Substitutions in a minibinder against a Ruminococcus sigma factor

The target is a sigma-70 family RNA polymerase sigma factor from Ruminococcus.

Target sequence: MTGTEYSALYVRSPEKAYKKLFDTYCKYVYAIVYNKIGRIASHEDVEECVSDIFSDIFFSYDTESGYEGDLQGYVNTVSSRKAINTYHRICARISHYAEHDEEALGRLSSDIDVEKDSDKSELQKIIMGMINQLGEPDATIVIQKYYYEKKSGDIAKLLNMNAPAVRMRCKRAMSKLKEKLTEVGITL

Starting binder sequence: NDDDDETDEERERKFEKALAVAIGLIRDFLALLEAGDPESLSLARLMRKIAISLLDYMAKKFGADNPEIIAMLEFLEESEEDLDQ

A model of the two together, with the target as the first chain:
């Protein structure tokens, strides 16, 4: 299927267009992702990467006018870029564990319990301060999700909210925290 | 970029198209779940993940308190149990 054919179909029926694109490229996208990250990624990492690729294509392709006629090239570019980014994220996670044998294992399972290391304690105080500045309910959502590892459904019950609202507020709050951390030169 | 160059009609049209794709993904998920064989369930899991990721993109672009996005995400969260059968 050409990019022109896909765009024309998308205008008439976005539902039919995404089905045609997925059926055409599903195995191709899997092959690209496995080639890049299959040696270090879990099956769940691969599925997440593949799902992100397709959602990006479905959301973004029709909205960008500078991409005509080369749908396979577009799919290849998105797939390769997201796979490479996923590879680097996994490698950074692995390297962080190797650097601190005992603390890395503890940190993987619970971030809140890393209070005995004084350097990490100062960083955690800074992060907690930024979390508290989010205000409620966002501060509680972030604390419950990342320090107590609760699912959004459980947090929703705790706060008398619905789960999609909790997930959305958490996503916004994490975006704000990342921005604040970048402003002070902290990269996690 | 998106905010400066879009009309209200253009933004609404983009939302309606993305929503049609999300609804279609959910329909495909349900059909695959009903089929129930291991290959169909594997594909259903992938379709669910794509739908969630698309709805997250839509929430970022069009507003996190959109009731249609919230309803579909809630449905997809509740459906996770059906895949573990």
């Amino acid at each position: 299927m050409t990019g022109t054919e896909y765009s024309a179909l998308y205008v008439r029926s976005p539902e039919k267009a995404y089905k045609k694109l997925f059926d055409t490229y599903c195995k191709y996208v899997y092959a690209i992702v496995y080639n890049k990250i299959g040696r270090i990624a879990s099956h769940e990492d691969v599925e997440e990467c593949v799902s992100d690729i397709f959602s990006d294509i479905f959301f973004s392709y029709d909205t960008e006018s500078g991409y005509e006629g080369d749908l396979q090239g577009y799919v290849n570019t998105v797939s390769s870029r997201k796979a490479i980014n996923t590879y680097h994220r996994i490698c950074a996670r692995i390297s962080h564990y190797a650097e601190h044998d005992e603390e890395a294992l503890g940190r993987l399972s619970s971030d809140i319990d890393v209070e005995k290391d004084s350097d990490k304690s100062e960083l955690q105080k800074i992060i907690m301060g930024m979390i508290n500045q989010l205000g409620e309910p966002d501060a509680t959502i972030v604390i419950q999700k990342y320090y107590y590892e609760k699912k959004s459904g459980d947090i929703a019950k705790l706060l008398n909210m619905n789960a999609p609202a909790v997930r959305m507020r958490c996503k916004r709050a994490m975006s704000k925290l990342k921005e604040k951390l970048t402003e002070v030169g902290i990269t996690l | 970029n998106d905010d400066d160059d879009e009309t209200d009609e253009e933004r609404e049209r983009k939302f309606e198209k993305a929503l049609a794709v999300a609804i279609g993904l959910i329909r495909d998920f349900l059909a695959l779940l009903e089929a129930g064989d291991p290959e169909s369930l594997s594909l259903a899991r992938l379709m669910r993940k794509i739908a969630i990721s698309l709805l997250d993109y839509m929430a970022k672009k069009f507003g996190a308190d959109n009731p249609e996005i919230i309803a579909m995400l809630e449905f997809l969260e509740e459906s996770e149990e059906d895949l573990d059968q």

All structures and substitution effects described here are computed by a prediction model, not measured.

Round 1 changes lysine 61 to arginine in the binder's second helix, where the lysine rests against the target's Phe59. The predicted effect is negative, and the starting design remains the parent sequence. The variant cannot be placed reliably on the target, so no contacts explain why such a conservative substitution hurts.

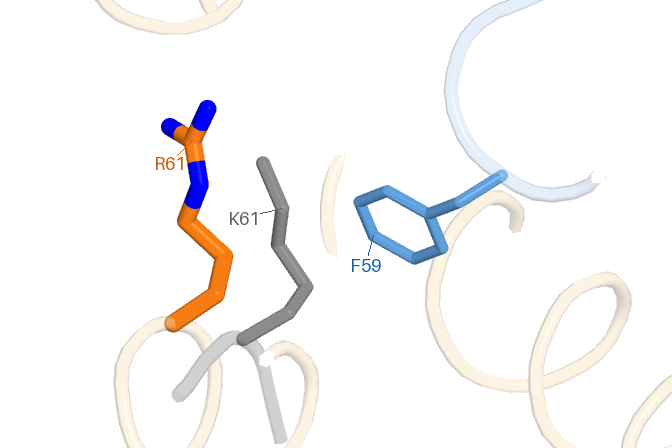
Binder lysine 61 (gray) to arginine (orange), beside the target's Phe59 (blue). Dashes in these pictures mark polar contacts in a single prediction; the discussion ignores those that don't recur across predictions.

Round 2 combines leucine 54 to valine, lysine 61 to arginine and phenylalanine 62 to glycine, all at second-helix positions touching the target's Phe59. The variant scores far below the parent sequence and has no well-defined binding mode. Valine and glycine probably leave the target's ring less covered, and glycine may also loosen the helix.

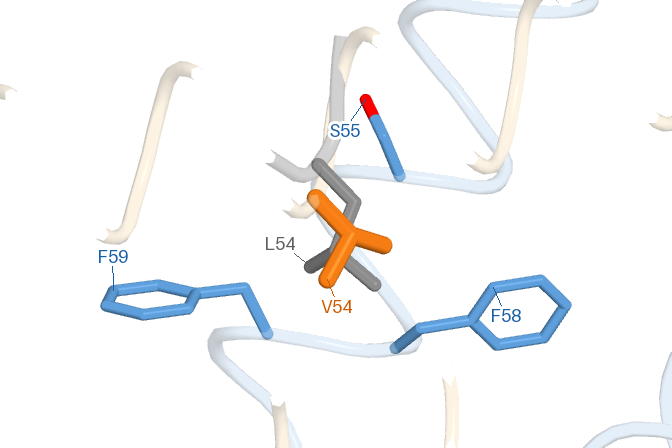
Leucine 54 to valine, with target residues Ser55, Phe58 and Phe59.

Round 3 changes arginine 45 to glycine, leucine 46 to methionine and, in a loop, aspartate 65 to asparagine. Only the leucine has steady partners, the target's Phe22 and Tyr30. The combination is strongly disfavored by the calculation, and no dependable complex emerges. A glycine within the second helix or a more flexible side chain against those rings could be responsible.

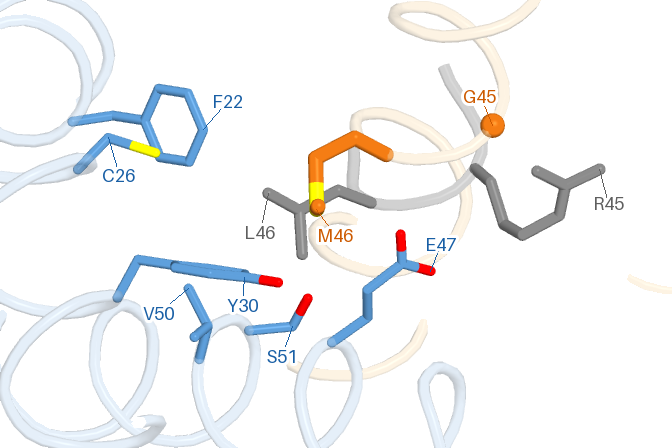
Leucine 46 to methionine and arginine 45 to glycine, near the target's Phe22, Tyr30 and Glu47.

Round 4 takes leucine 25 to methionine and isoleucine 50 to lysine. The leucine, on the first helix, meets the target's Tyr18 and Phe58, while the isoleucine sits among its Phe22, Ser51, Phe54 and Phe58. Predicted binding is greatly reduced. The new geometry is uncertain, but burying a charge among phenylalanines is the likeliest cost.

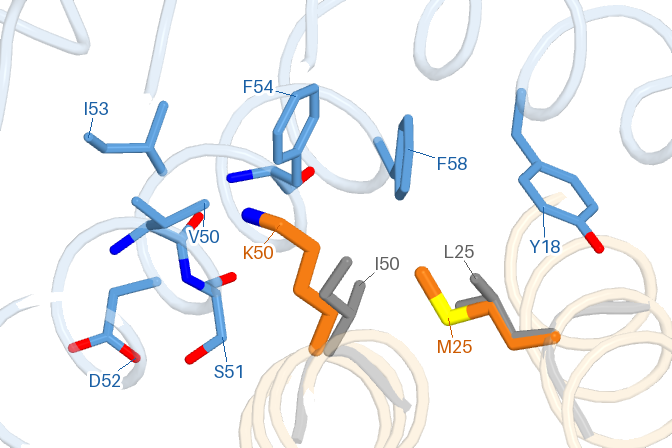
Isoleucine 50 to lysine and leucine 25 to methionine, with the target's Tyr18, Phe54 and Phe58.

Round 5 pairs lysine 14 to arginine with methionine 47 to isoleucine. The lysine has no regular partner, and the methionine lies against the target's Phe22. The pair is predicted to impair binding severely. There is no trustworthy structure to inspect, though a branched isoleucine may fail to reach the ring as methionine does.

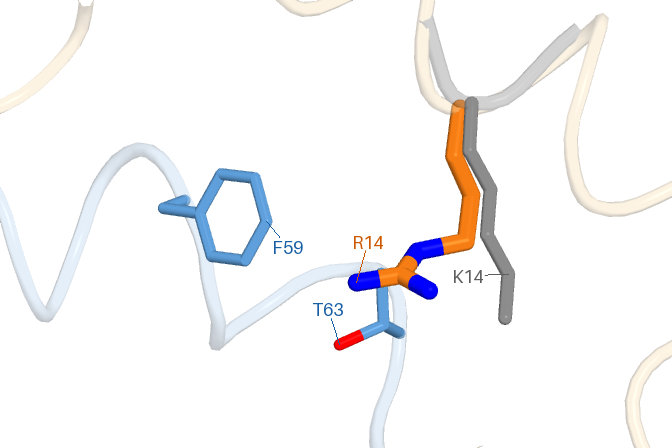
Lysine 14 to arginine, near the target's Phe59 and Thr63.

Round 6 changes glutamate 6 to leucine, in a loop without steady target contact, and lysine 61 to arginine, beside the target's Phe59. Predicted binding is improved, and this becomes the parent sequence. The binder's Arg61 keeps the contact with that ring and its Lys14 now joins in, while its Leu6 finds no steady partner. Since the arginine alone is disfavored, the leucine makes the difference, presumably indirectly; the contacts do not show how.

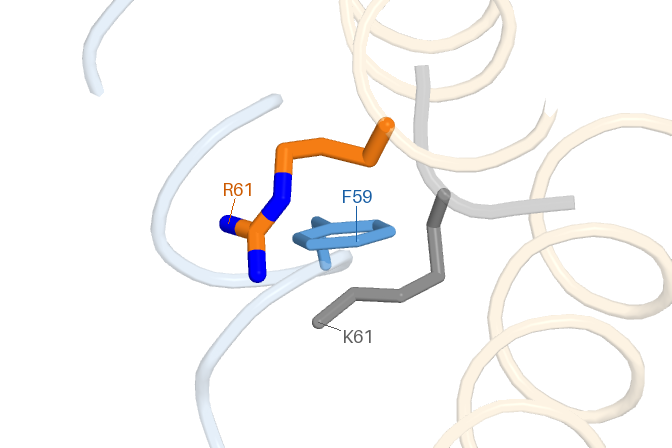
Lysine 61 to arginine, next to the target's Phe59.

Round 7 changes alanine 18 to tyrosine, glycine 24 to asparagine and serine 53 to asparagine. On the target, the alanine touches Phe59, the glycine backbone hydrogen bonds to Tyr18, and the serine bonds to Asp52 and Ser55. The predicted effect is strongly negative, leaving the binder's placement unresolved. Larger side chains may crowd places where the first helix approaches the target closely.

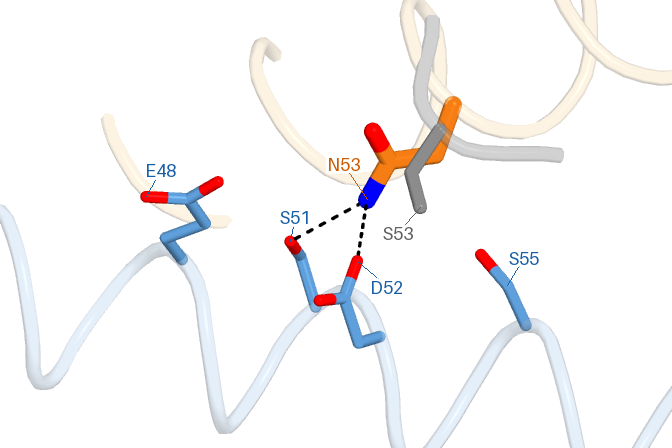
Serine 53 to asparagine, with the target's Glu48, Ser51, Asp52 and Ser55.

Round 8 tries arginine 13 to glutamine, methionine 47 to alanine and methionine 58 to glutamate. The arginine forms a salt bridge with the target's Glu64, and the methionines cover its Phe22 and Phe59, respectively. This variant scores far below the parent sequence, with no settled arrangement. Removing nonpolar cover from both rings, along with the salt bridge, plausibly accounts for the drop.

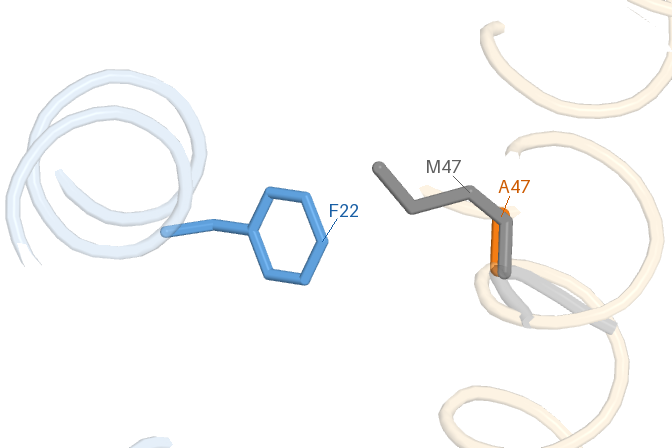
Methionine 47 to alanine, beside the target's Phe22.

Round 9 changes leucine 25 to glutamine, isoleucine 50 to threonine and serine 53 to glycine. The leucine and isoleucine share the aromatic patch around the target's Phe58, and the serine bonds to its Asp52 and Ser55. The set is heavily disfavored by the calculation. No reliable contacts can be read, but polar groups probably suit that patch poorly, and glycine gives up the serine's hydroxyl.

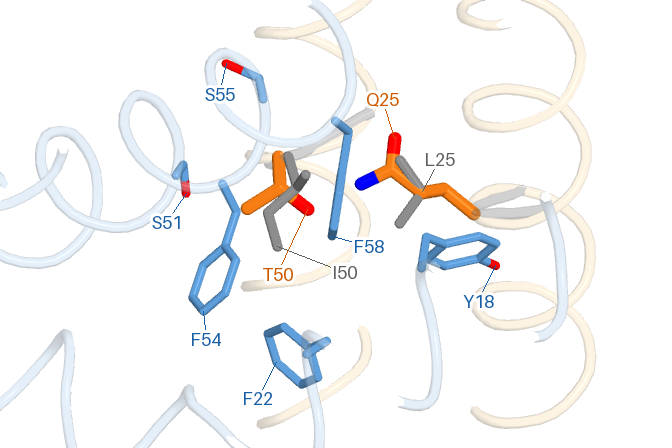
Isoleucine 50 to threonine and leucine 25 to glutamine, among the target's Tyr18, Phe22, Phe54 and Phe58.

Round 10 changes aspartate 4 to glutamate, serine 53 to arginine and tyrosine 57 to glutamine. The aspartate is a loop residue with no steady partner, the serine bonds to the target's Asp52 and Ser55, and the tyrosine leans on its Phe59. Predicted binding is greatly improved, and all three substitutions enter the parent sequence. The arginine forms salt bridges with the target's Glu48 and Asp52 and a hydrogen bond with its Ser51. The glutamine still touches the target's Phe59 and bonds to its Ser55 and Asp56, while the binder's Leu46 gains target Val50 and Ser51. A better match to this acidic, polar helix face is the likely reason, though no single substitution can be credited.

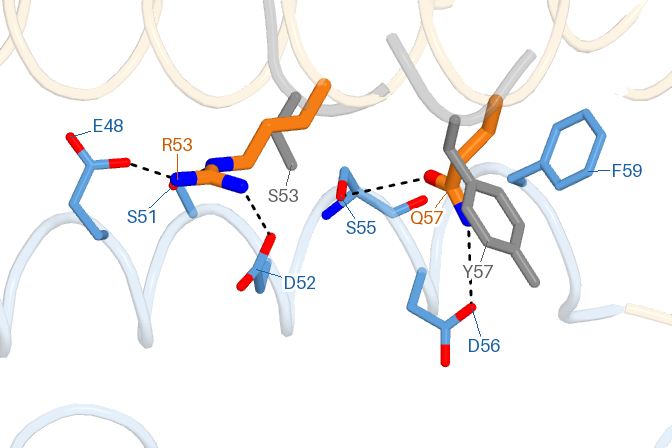
Serine 53 to arginine and tyrosine 57 to glutamine, facing the target's Glu48, Asp52, Ser55 and Asp56.

Round 11 brings alanine 18 to arginine, aspartate 28 to phenylalanine and isoleucine 50 to methionine. On the target, the alanine grazes Tyr10 and Phe59, the aspartate bonds to Tyr18 and pairs with Lys19, and the isoleucine fills the aromatic patch. The predicted effect is large and negative, and the complex is poorly defined. Losing the aspartate's polar contacts could matter, as could a poor fit of either other side chain.

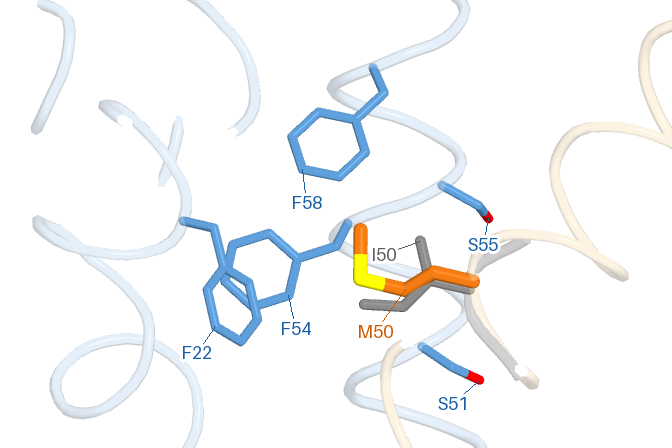
Isoleucine 50 to methionine, with the target's Phe22, Phe54 and Phe58.

Round 12 changes only glutamine 57 to arginine, where the glutamine contacts the target's Ser55, Asp56 and Phe59. The substitution is favored by the calculation and is carried forward. Arginine keeps those partners and forms salt bridges with the target's Asp52 and Asp56. Pairing with these acids appears to outweigh the nearby like charge of the target's Lys82.

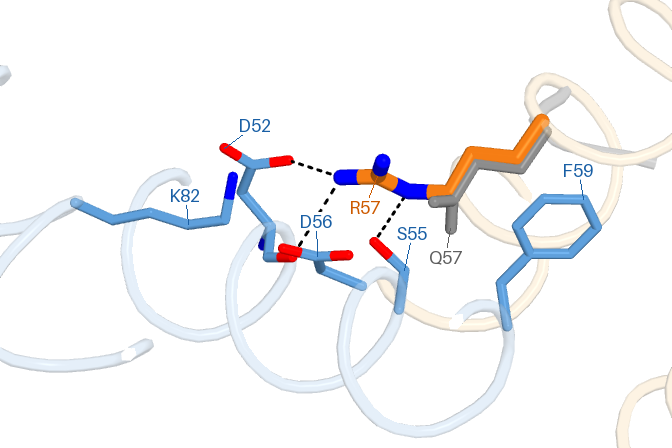
Glutamine 57 to arginine, with the target's Asp52, Asp56, Phe59 and Lys82.

Round 13 combines valine 21 to leucine with isoleucine 50 to histidine. The valine contacts the target's Tyr18 and Phe58, next to the isoleucine's phenylalanine-lined site. Predicted binding is sharply reduced, with no clear docking arrangement. A polar ring probably fits that site badly, and leucine may be too large for the valine's space.

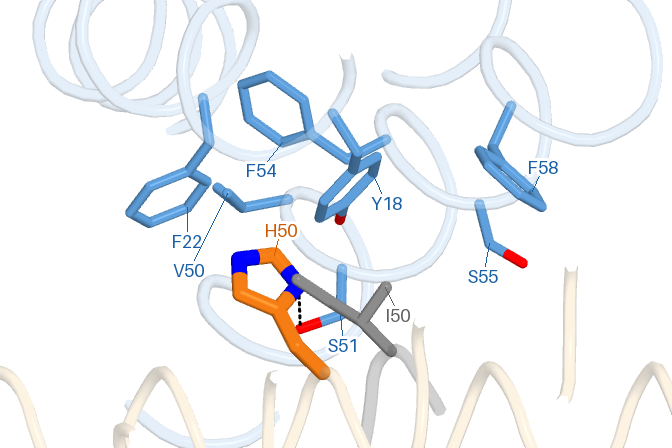
Isoleucine 50 to histidine, among the target's Tyr18, Phe22, Phe54 and Phe58.

Round 14 changes lysine 17 to alanine and isoleucine 50 to threonine. The lysine lies along the target's Tyr10 and pairs with its Glu64, while the isoleucine occupies the aromatic patch. The variant scores below the parent sequence. Alanine touches the target's Pro14, and threonine meets only its Tyr18, which loses its backbone hydrogen bonds with the binder's Gly24 and Leu25. The smaller, polar threonine seems unable to hold the phenylalanines.

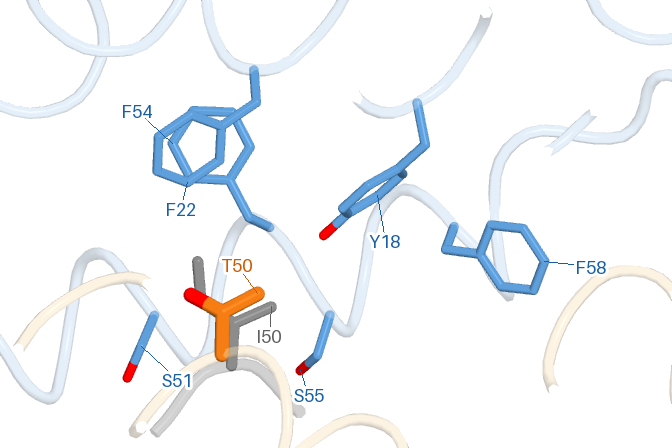
Isoleucine 50 to threonine, with the target's Tyr18, Phe22, Phe54 and Phe58.

Round 15 tries lysine 14 to tyrosine, arginine 27 to histidine and lysine 49 to asparagine. The first brushes the target's Phe59, the second pairs with its Glu15, and the third with its Glu47 and Glu48. Together they are predicted to impair binding. Tyrosine and histidine find no lasting partners, and asparagine only skims the target's Ser51, so the lost salt bridges are the probable cost.

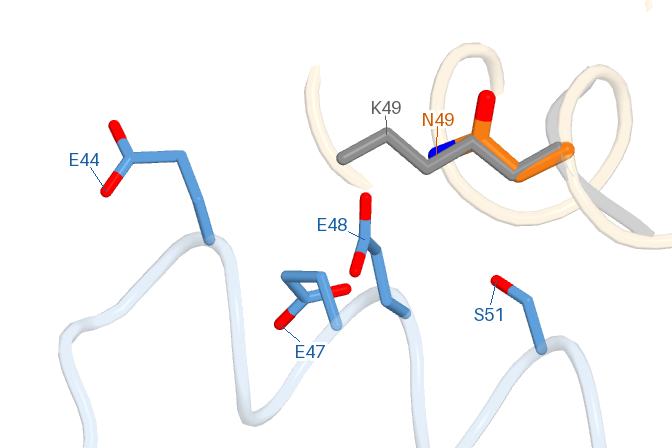
Lysine 49 to asparagine, near the target's Glu44, Glu47, Glu48 and Ser51.

Round 16 changes leucine 43 to arginine, at a second-helix position without steady target contact in this parent sequence. Predicted binding is essentially unchanged, and the substitution is not kept. The arginine reaches the target's Phe22 and pairs with its Asp23, but the binder's Arg13 and Lys49 lose salt bridges to target Glu64 and Glu47, respectively. Gains and losses may cancel.

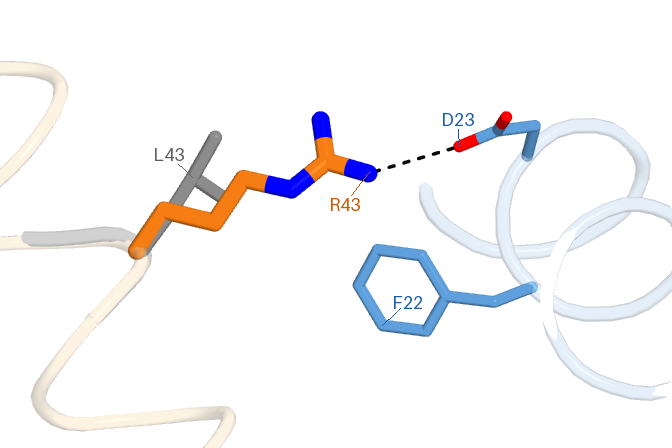
Leucine 43 to arginine, beside the target's Phe22 and Asp23.

Round 17 takes lysine 17 to alanine alone, where the lysine meets the target's Tyr10 and Glu64. The predicted effect is about neutral, and the parent sequence stands. As in round 14, alanine touches the target's Pro14 and the backbone bonds to its Tyr18 disappear. Those shifts evidently cost little overall, which points to the binder's Thr50 as the source of that earlier loss.

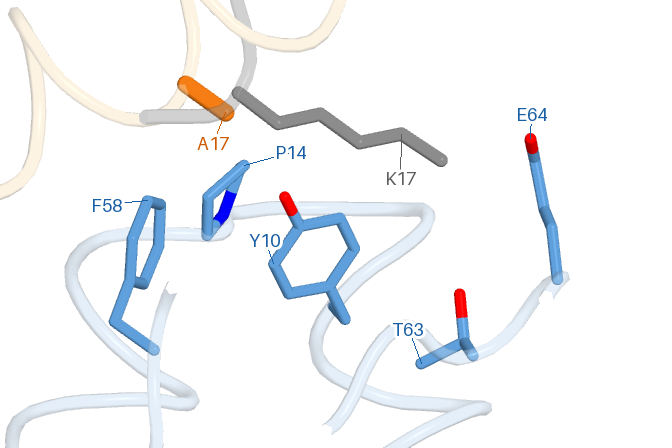
Lysine 17 to alanine, with the target's Tyr10, Pro14 and Glu64.

Round 18 changes lysine 17 to arginine, alanine 18 to leucine and arginine 57 to lysine. On the target, the old lysine contacts Tyr10 and Glu64, the alanine just reaches Tyr10 and Phe59, and the old arginine bridges Asp52 and Asp56 near Lys82. The variant scores above the parent sequence and replaces it. The binder's Arg17 lies against target Tyr10 and Pro14, its Leu18 against target Phe59, and its Leu54 gains target Phe58. Its Lys57 keeps the salt bridges without the close like charge. Fuller packing and less repulsion may together outweigh the contacts lost by the binder's Arg13, Arg27 and Phe62.

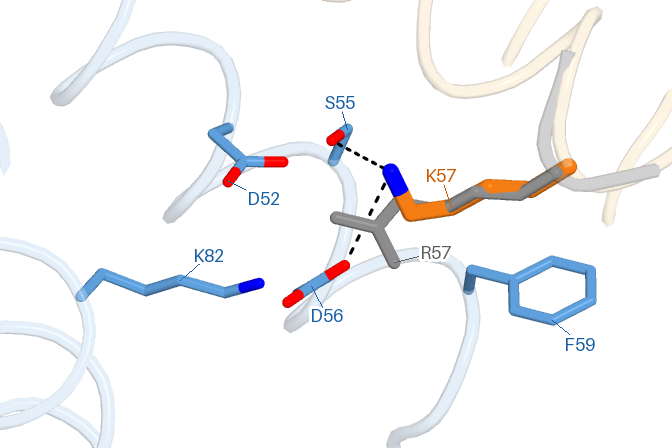
Arginine 57 to lysine, with the target's Asp52, Asp56, Phe59 and Lys82.

The round 18 design is the best overall and scores far above the start. It carries Glu4, Leu6, Arg17, Leu18, Arg53, Lys57 and Arg61, and its interface is predicted with confidence.

Final binder sequence: NDDEDLTDEERERKFERLLAVAIGLIRDFLALLEAGDPESLSLARLMRKIAIRLLDKMAKRFGADNPEIIAMLEFLEESEEDLDQ

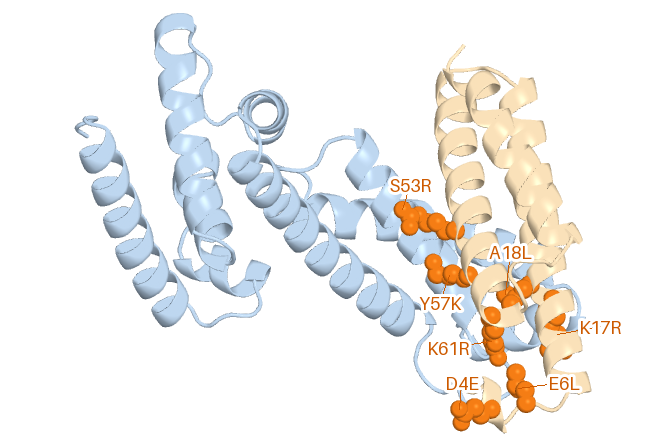
The final complex, with the target pale blue, the binder pale orange and side chains that differ from the start as orange spheres.

Against this target, the predictions favor a nonpolar center edged with complementary charges. The binder's Val21, Leu25, Leu46, Met47 and Ile50 cover the aromatic surface around the target's Tyr18, Phe22, Phe54 and Phe58. The evidence is clearest for the binder's Ile50, since every variant replacing it is disfavored, although each carries other substitutions too. The target's Phe59 is surrounded by the binder's Leu18, Leu54, Met58 and Arg61, which suggests keeping sizeable aliphatic groups there.

Along the target's acidic stripe of Glu47, Glu48, Asp52 and Asp56, the predictions favor long, positive side chains at binder positions 49, 53 and 57, with a single substitution demonstrating this only at 57. On the other flank, the best design retains Asp28 opposite the target's Tyr18 and Lys19, and Gly24 where its own backbone comes close. The disfavored combinations suggest avoiding polar or charged residues in the nonpolar center, shortened side chains over the phenylalanines, new glycines in the second helix, and loss of positive charge facing the acidic stripe.